The starting design was a 72-residue minibinder that lay with its third strand paired along the N-terminal strand of diamine acetyltransferase 1.

Target: MASFILRKAEPNDVSDILRLIKELAKFEEMEEKVMLSEKELLEDGFGEHPFYHCLVAEVPKEQSSDDYSVIGFAMYYFTYDPWIGKLLYLEDFYVMQDFRGLGIGSRILKVLSETAVKTRCSAMHFIVAENNTKSIEFYKRKGAADLSLEEGWRLFEIEKEELLKITAK

Starting design: SRSFTVKYGRDPDDPSMLWADVYEPGSDDPDDPNSIFYAADQADPDDPSASFEHDGIRIYFDENGEPVVELL

Predicted complex (target, then binder):
């Protein structure tokens, strides 16, 4: 017997969401880069003007792992493209390993796709590590195009320390 | 009182999987629809894992595979 729900994250989910963020970062060997606190996550997502939205996947207590029933999440937000308008950006998407193969990931993508259409988004954007061939294959089966390959865009970052140098001039 | 609109069916890629999208109207914000999606691979009211409780409701599928939404 397998069952799950997908629902909007609530303020009480913040600790579970942060746990899952750290688990994903640990899997990617980037756990030391997680500087976010629960307080910041709460303020940034559940204040008057949220910077992100979050969907959580939850299983019954009988299926839970180590007292955790929230076993997946998707973090997203809206951006704007000056040529095509509103976009849904998928920032993080993670399901705990013990709960994969249940269709949770495909259903999360369907819910986010419905959200994008309902909110008049022209596209969904996200990035995937080049060596994550399983996720790339999954997204391609769902109709995603690799814009880095097809159009030659690159992701750039100016870190805060460099931003501060720019503002000091 | 609370009321719900429910859409449901079987997963076309896995017909053993039942799903229900449970909508509670009350928001006109298109970015924030008030919905819960529930899925289960069997309907068995005697199995504790065959239902889910959240936000004062219990969701499960009856013997005919039809969704039931109960107020707690």
């Amino acid at each position: 017997m397998a069952s799950f729900i997908l629902r909007k994250a609530e303020p009480n989910d913040v600790s579970d969401i942060l746990r899952l963020i750290k688990e994903l970062a640990k899997f990617e060997e980037m756990e030391e880069k997680v500087m976010l606190s629960e307080k910041e996550l709460l303020e940034d997502g559940f204040g008057e003007h949220p910077f992100y939205h979050c969907l959580v996947a939850e299983v019954p207590k009988e299926q839970s792992s180590d007292d955790y029933s929230v076993i997946g999440f998707a973090m997203y937000y809206f951006t704007y493209d000056p040529w095509i308008g509103k976009l849904l950006y998928l920032e993080d998407f993670y399901v705990m390993q013990d709960f994969r193969g249940l269709g949770i990931g495909s259903r999360i993508l369907k819910v986010l796709s419905e959200t994008a259409v309902k909110t008049r988004c022209s596209a969904m954007h996200f990035i995937v590590a080049e060596n994550n061939t399983k996720s790339i294959e999954f997204y391609k089966r769902k109709g995603a195009a690799d814009l880095s390959l097809e159009e030659g865009w690159r992701l750039f970052e100016i870190e805060k320390e460099e931003l501060l140098k720019i503002t000091a001039k | 009182s609370r009321s719900f609109t429910v859409k449901y069916g079987r997963d076309p890629d896995d017909p053993s999987m039942l799903w229900a999208d449970v909508y509670e109207p009350g928001s006109d914000d298109p970015d924030d629809p008030n919905s819960i999606f529930y899925a289960a691979d069997q309907a068995d009211p005697d199995d504790p894992s065959a239902s889910f409780e959240h936000d004062g409701i219990r969701i499960y599928f009856d013997e005919n595979g039809e969704p039931v939404v109960e107020l707690l």

All structures and binding outcomes here are computer predictions, not measurements. Residues belong to the binder unless labelled as the target's.

Phe37 and Ala39 made backbone hydrogen bonds to target Leu6 and Phe4. Ile36, Tyr38, Phe52 and His54 gathered around target Ile5, while loop aspartates formed salt bridges nearby.

The first variant combined Asp32 to Phe, Ile36 to Gln, Tyr38 to Glu and His54 to Arg. Asp32 had paired with target Lys8, and the others had touched target Ile5. Together, the mutations loosened predicted binding. No reliable complex emerged, perhaps because polar side chains covered that isoleucine poorly.

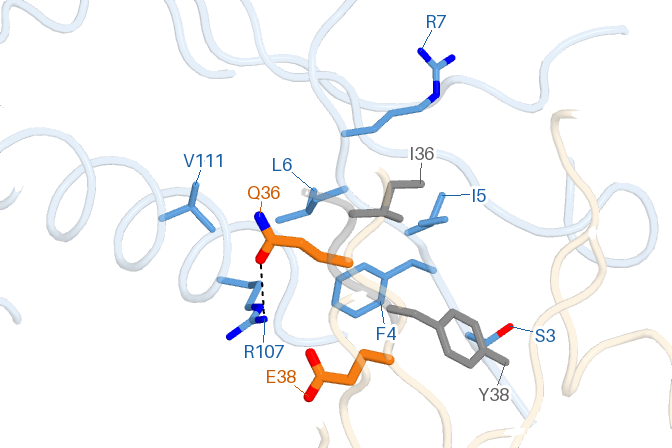
Tyr38 to Glu and Ile36 to Gln near target Ser3 and Ile5, with old side chains gray, new ones orange and target residues blue. Throughout, dashed lines are the polar contacts of just the one model drawn; the text counts only contacts that most of the models share.

Next came Pro12 to Asp, Tyr38 to Phe and His54 to Tyr. Loop residue Pro12 had no lasting contact, Tyr38 lay on target Ser3 and Ile5, and His54 hydrogen-bonded to target Glu10. The set helped predicted binding and became the incumbent. Phe38 kept the same partners, while Tyr54 retained the hydrogen bond and added packing against target Glu10, a plausible but unisolated contribution.

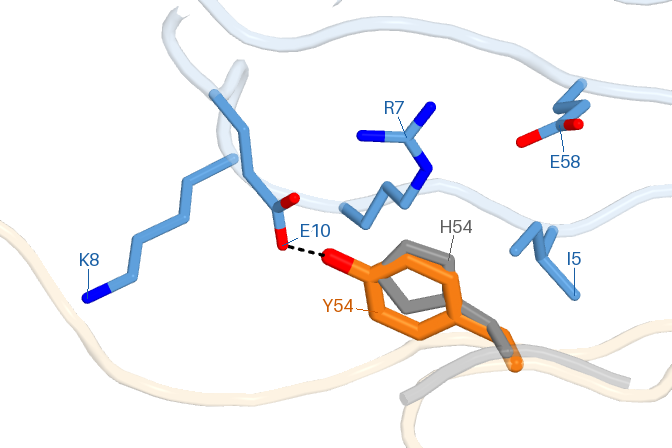
His54 to Tyr beside target Ile5, Arg7 and Glu10.

Pro30 to Gln, Asp31 to Tyr and Phe37 to Glu changed a residue grazing target Thr119, a salt bridge to target Lys86, and a ring set against target Phe4, Leu6 and Arg107. The prediction was a large setback. The binder found no convincing placement, and putting a carboxylate in a largely hydrophobic patch was the likeliest cause.

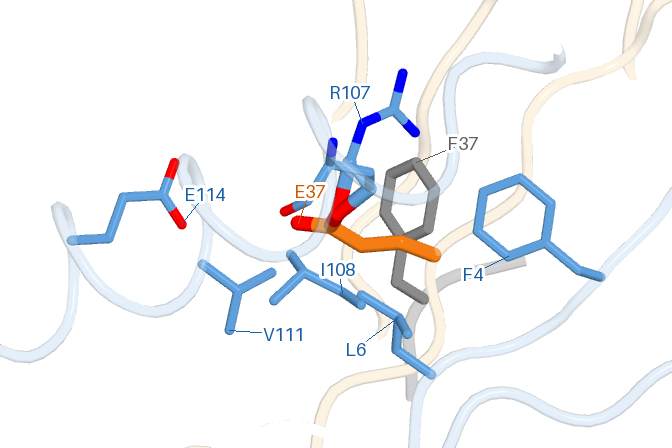
Phe37 to Glu among target Phe4, Leu6 and Arg107.

Another variant carried Ala39 to Gly, Asp41 to Pro and Phe52 to Tyr. The old residues had met target Phe4, Ala2 and the Glu58 to Pro60 stretch, respectively. Predicted affinity held steady, and the incumbent stayed. Tyr52 added hydrogen bonds to the target backbone at Glu58 and Val59, possibly offsetting packing lost at 39 and hydrogen bonds lost at 41.

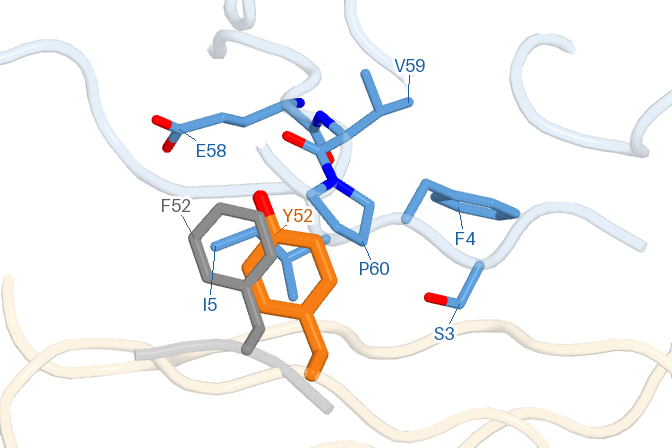
Phe52 to Tyr beside target Ile5, Glu58, Val59 and Pro60.

Ala40 to Phe, Gln42 to Met and Ser49 to Leu replaced residues touching target Met1 and Ser3. With these introduced, modelled binding weakened. None of the replacements made a substantial contact, and the hydrogen bond from position 49 to target Ser3 disappeared, suggesting that these greasier side chains fitted poorly.

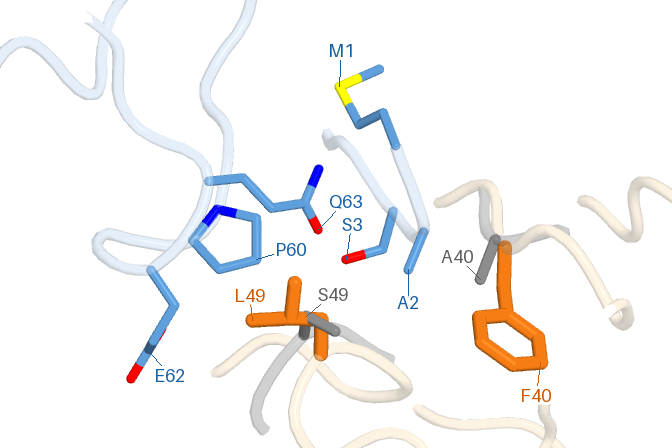
Ser49 to Leu and Ala40 to Phe near target Met1, Ser3 and Glu62.

Tyr54 to Arg exchanged a fourth-strand ring that touched target Ile5, Arg7 and Glu10. The mutation preserved predicted binding but was not kept. Arg54 formed salt bridges with target Glu10 and Glu58, a gain probably cancelled by leaving target Ile5 and approaching the positive target Arg7.

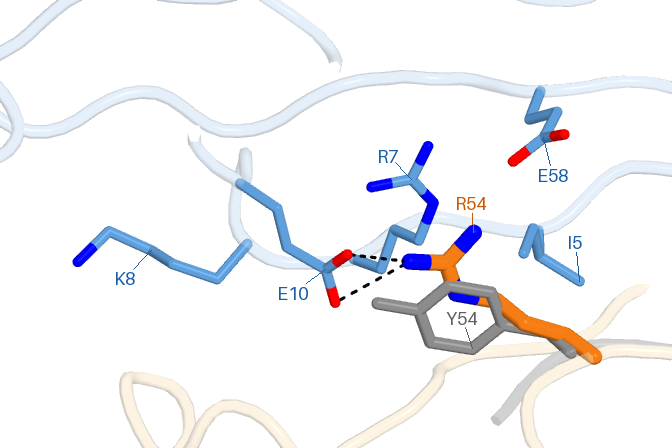
Tyr54 to Arg near target Arg7, Glu10 and Glu58.

Asp31 to Glu, Phe38 to Asn and Ala50 to Leu altered residues whose target partners included Lys86, Ile5 and Met1, respectively. The combination hindered predicted binding. The binder moved, with Asn38 taking over the backbone bond to target Leu6 and Phe37 leaving target Phe4 and Leu6. Losing that aromatic packing may explain the decline.

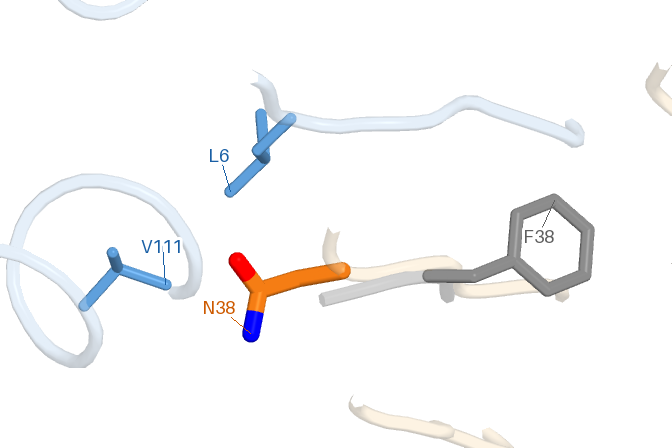
Phe38 to Asn near target Leu6 and Val111, with the old binder overlaid on the new pose.

Ile36 to Asn changed a single strand residue resting on target Ile5. This was a predicted setback. Asn36 still reached the isoleucine, but Phe38 no longer did, so Ile36 probably helped organize the hydrophobic cluster.

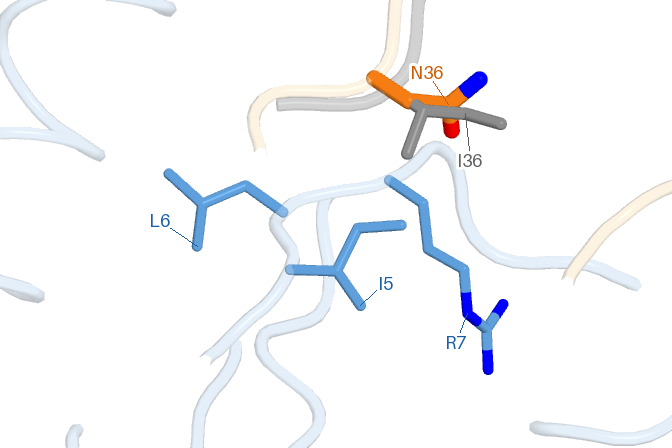
Ile36 to Asn beside target Ile5, Leu6 and Arg7.

Asp11 to Gln, Ala39 to Val, Gln42 to Lys and Asp47 to Trp came together. Asp11 had paired with target Arg107, Ala39 lay against target Phe4, and the other two sat by target Met1. Predicted affinity declined. The salt bridge vanished, and although Val39 kept its contacts, Phe37 lost target Phe4. Either loss could have mattered.

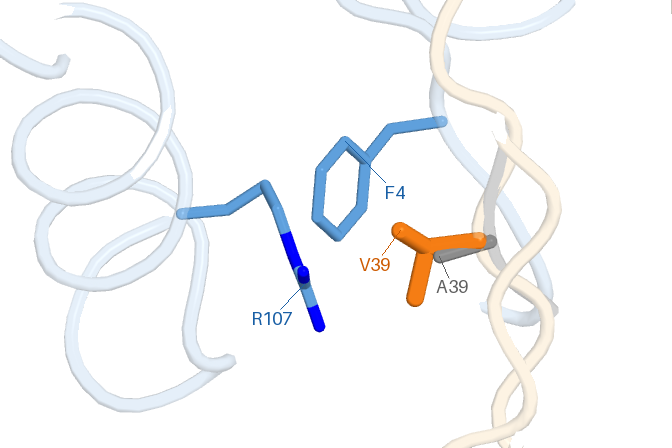
Ala39 to Val near target Phe4 and Arg107.

The next variant joined Ala39 to Leu, Asp47 to Ser, Pro48 to Ser and Tyr54 to Phe. The two loop residues had only skimmed the target, whereas Ala39 and Tyr54 hydrogen-bonded to target Phe4 and Glu10. Once these went in, modelled binding was greatly weakened. Ser48 gained a hydrogen bond to target Glu62, but Phe54 lost both the bond to target Glu10 and contact with target Ile5. Packing on target Ser3 also suffered, perhaps because the bulkier Leu39 disturbed the strand.

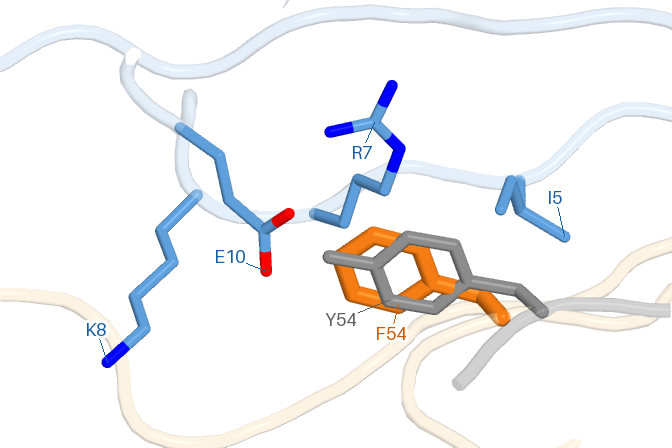
Tyr54 to Phe beside target Ile5, Arg7 and Glu10.

Phe37 to Thr, Phe38 to Ala and Phe52 to Val replaced rings that lay along the target from Ser3 to Leu6. The mutations sharply loosened predicted binding. No dependable pose remained, consistent with these aromatics jointly supplying the core of the interface.

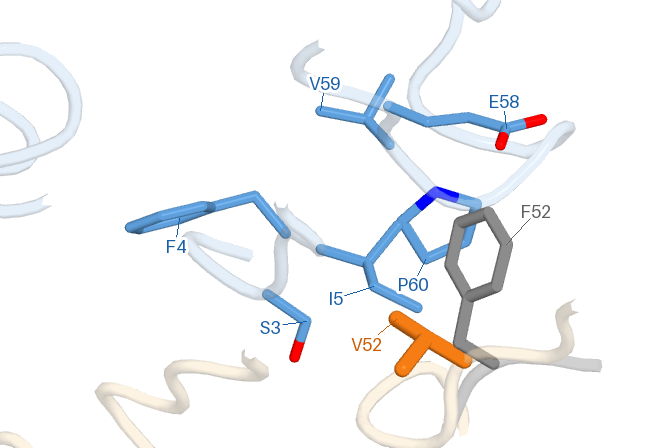
Phe52 to Val near target Ile5, Val59 and Pro60.

Ser35 to Phe changed a third-strand residue that only brushed target Leu6 and Arg7. It helped predicted binding greatly and gave the new incumbent. Phe35 settled against target Ile5 and Arg7, and the strand changed register: Ile36 and Phe38 now made the backbone bonds to target Leu6 and Phe4, with Phe38 filling the patch Phe37 had occupied. Asp29 and Asp32 gained salt bridges to target Lys8 and Lys118, respectively. The benefit probably reflected this rearrangement as well as the new ring.

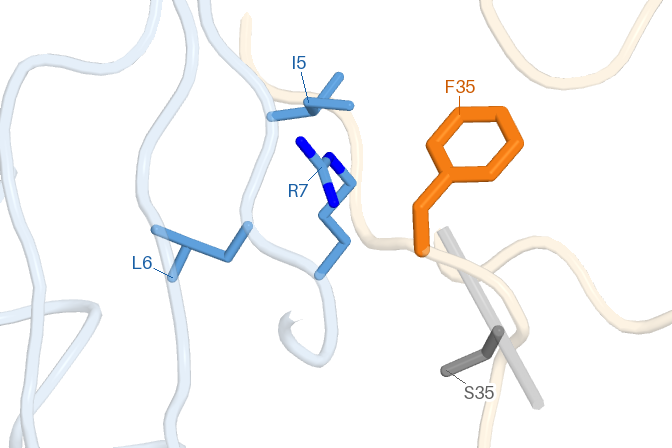
Ser35 to Phe near target Ile5 and Arg7, with the old binder overlaid on the new pose.

Phe38 to Asn, Ala39 to Tyr and Ala50 to Trp altered the ring now on target Phe4, Leu6 and Arg107, plus two small residues near target Ser3. The computed result was a major setback. The binder could not be placed reliably, plausibly because the patch lost its ring while added bulk crowded the strand pairing.

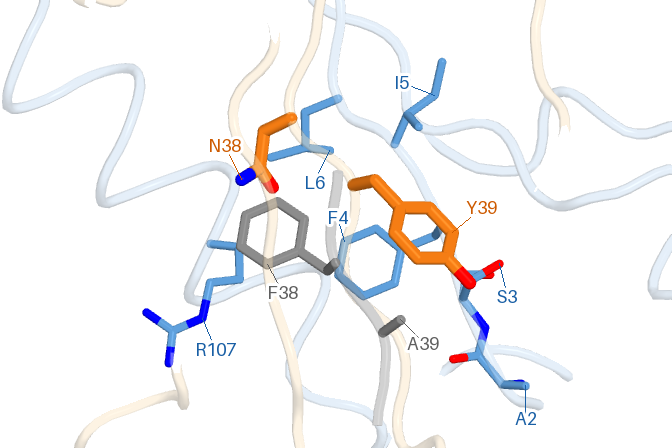
Phe38 to Asn and Ala39 to Tyr near target Ser3, Phe4 and Leu6, with the variant overlaid on the earlier pose.

Pro25 to Asp changed a loop residue with no persistent target contact. Predicted affinity fell. Asp25 made no contact either, yet the binder shifted, returning Phe37 to target Phe4 and breaking the newly gained salt bridges. Proline's rigidity may have helped position the loop in this sequence, though local contacts offered no explanation.

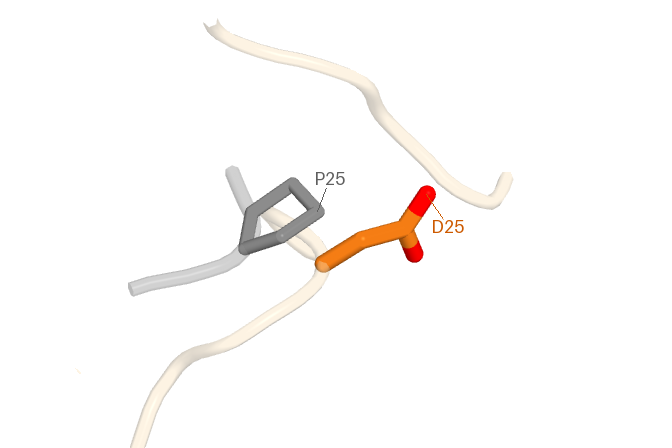
Pro25 to Asp, with no target residue close enough to draw.

Asp29 to Tyr, Asp31 to Trp and Asp32 to Gln replaced the loop residues engaging target Lys8 and Lys118. With these in the incumbent, modelled binding was much weaker. Trp31 lay against target Thr115, Lys118 and Thr119, but the loop's salt bridges were gone. The added packing apparently could not replace charge complementarity.

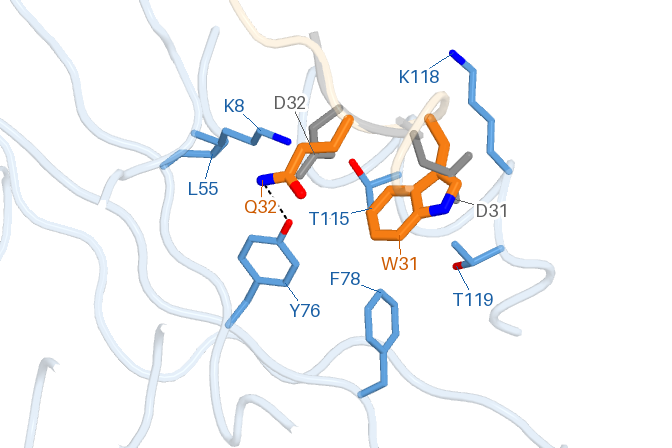
Asp32 to Gln and Asp31 to Trp near target Lys8, Thr115 and Lys118, with the old binder overlaid on the new pose.

Phe35 to Tyr, Ile36 to Arg, Phe38 to Leu and Ser49 to Asn changed a ring on target Ile5 and three residues backbone-bonded to target Leu6, Phe4 and Ser3. Together they loosened predicted binding severely. No trustworthy complex formed. A charge facing target Val111 at position 36 and the missing ring at 38 were both reasonable suspects.

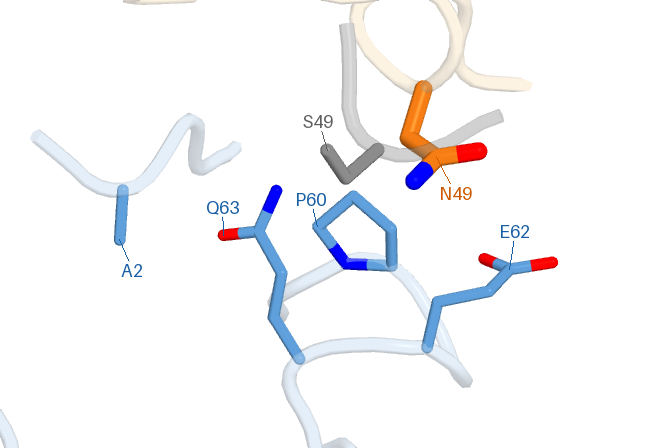
Ser49 to Asn near target Ala2, Glu62 and Gln63.

Asp21 to Glu, Pro25 to Asp, Asp32 to Glu and Val69 to Ile were combined next. Only Asp32 had steady contacts, with target Lys8 and Lys118. The set helped predicted binding and became the incumbent. The contacts did not explain why: Glu32 only grazed those lysines, Glu21 approached the like-charged target Glu114, and the others stayed clear. Asp25, unfavorable alone, was evidently tolerated in this company.

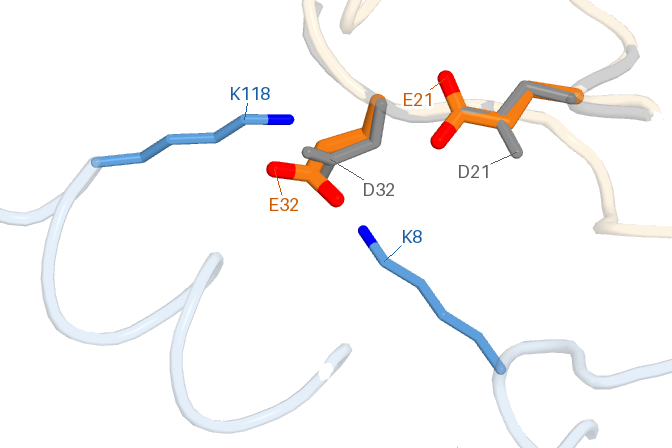
Asp32 to Glu and Asp21 to Glu, shown with target Lys8 and Lys118.

That variant was the best overall, with a confidently modelled interface and far better predicted binding than the start. It carried Asp12, Glu21, Asp25, Glu32, Phe35, Phe38, Tyr54 and Ile69.

Final design: SRSFTVKYGRDDDDPSMLWAEVYEDGSDDPDEPNFIFFAADQADPDDPSASFEYDGIRIYFDENGEPVIELL

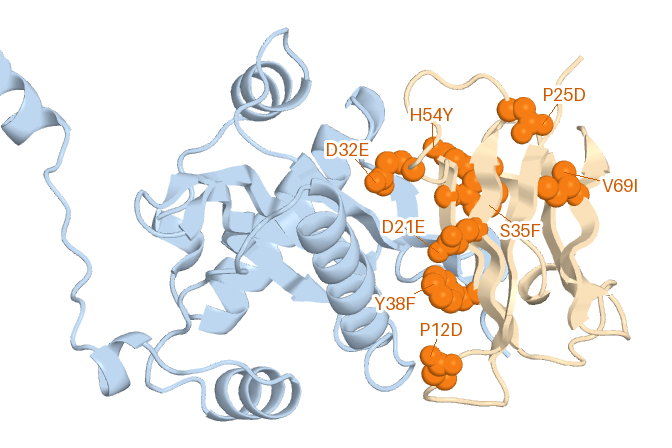
The final complex, with the target pale blue, the binder pale orange and side chains that differ from the start as orange spheres.

For this target, the predictions favored a strand that pairs with the backbone of target Phe4 and Leu6 and covers both faces with hydrophobic side chains. In the final register, that meant Phe38 against target Phe4, Leu6 and Arg107, a nonpolar Ile36, and aromatics at 35, 37, 52 and 54 around target Ile5. Position 52 accepted Phe or Tyr, and 54 did best with side chains able to bond to target Glu10.

Around that core, they favored a small Ser49 against target Ser3 and acidic loops, with Asp11, Asp12 and Asp29 meeting target Arg107, Lys110 and Lys8. They disfavored variants that made the central residues small or polar, added bulk near the target's N-terminus, or neutralized the acidic loop, although most of that evidence came from combined mutations. Because one mutation could shift the register, each position's needs depended on the pose.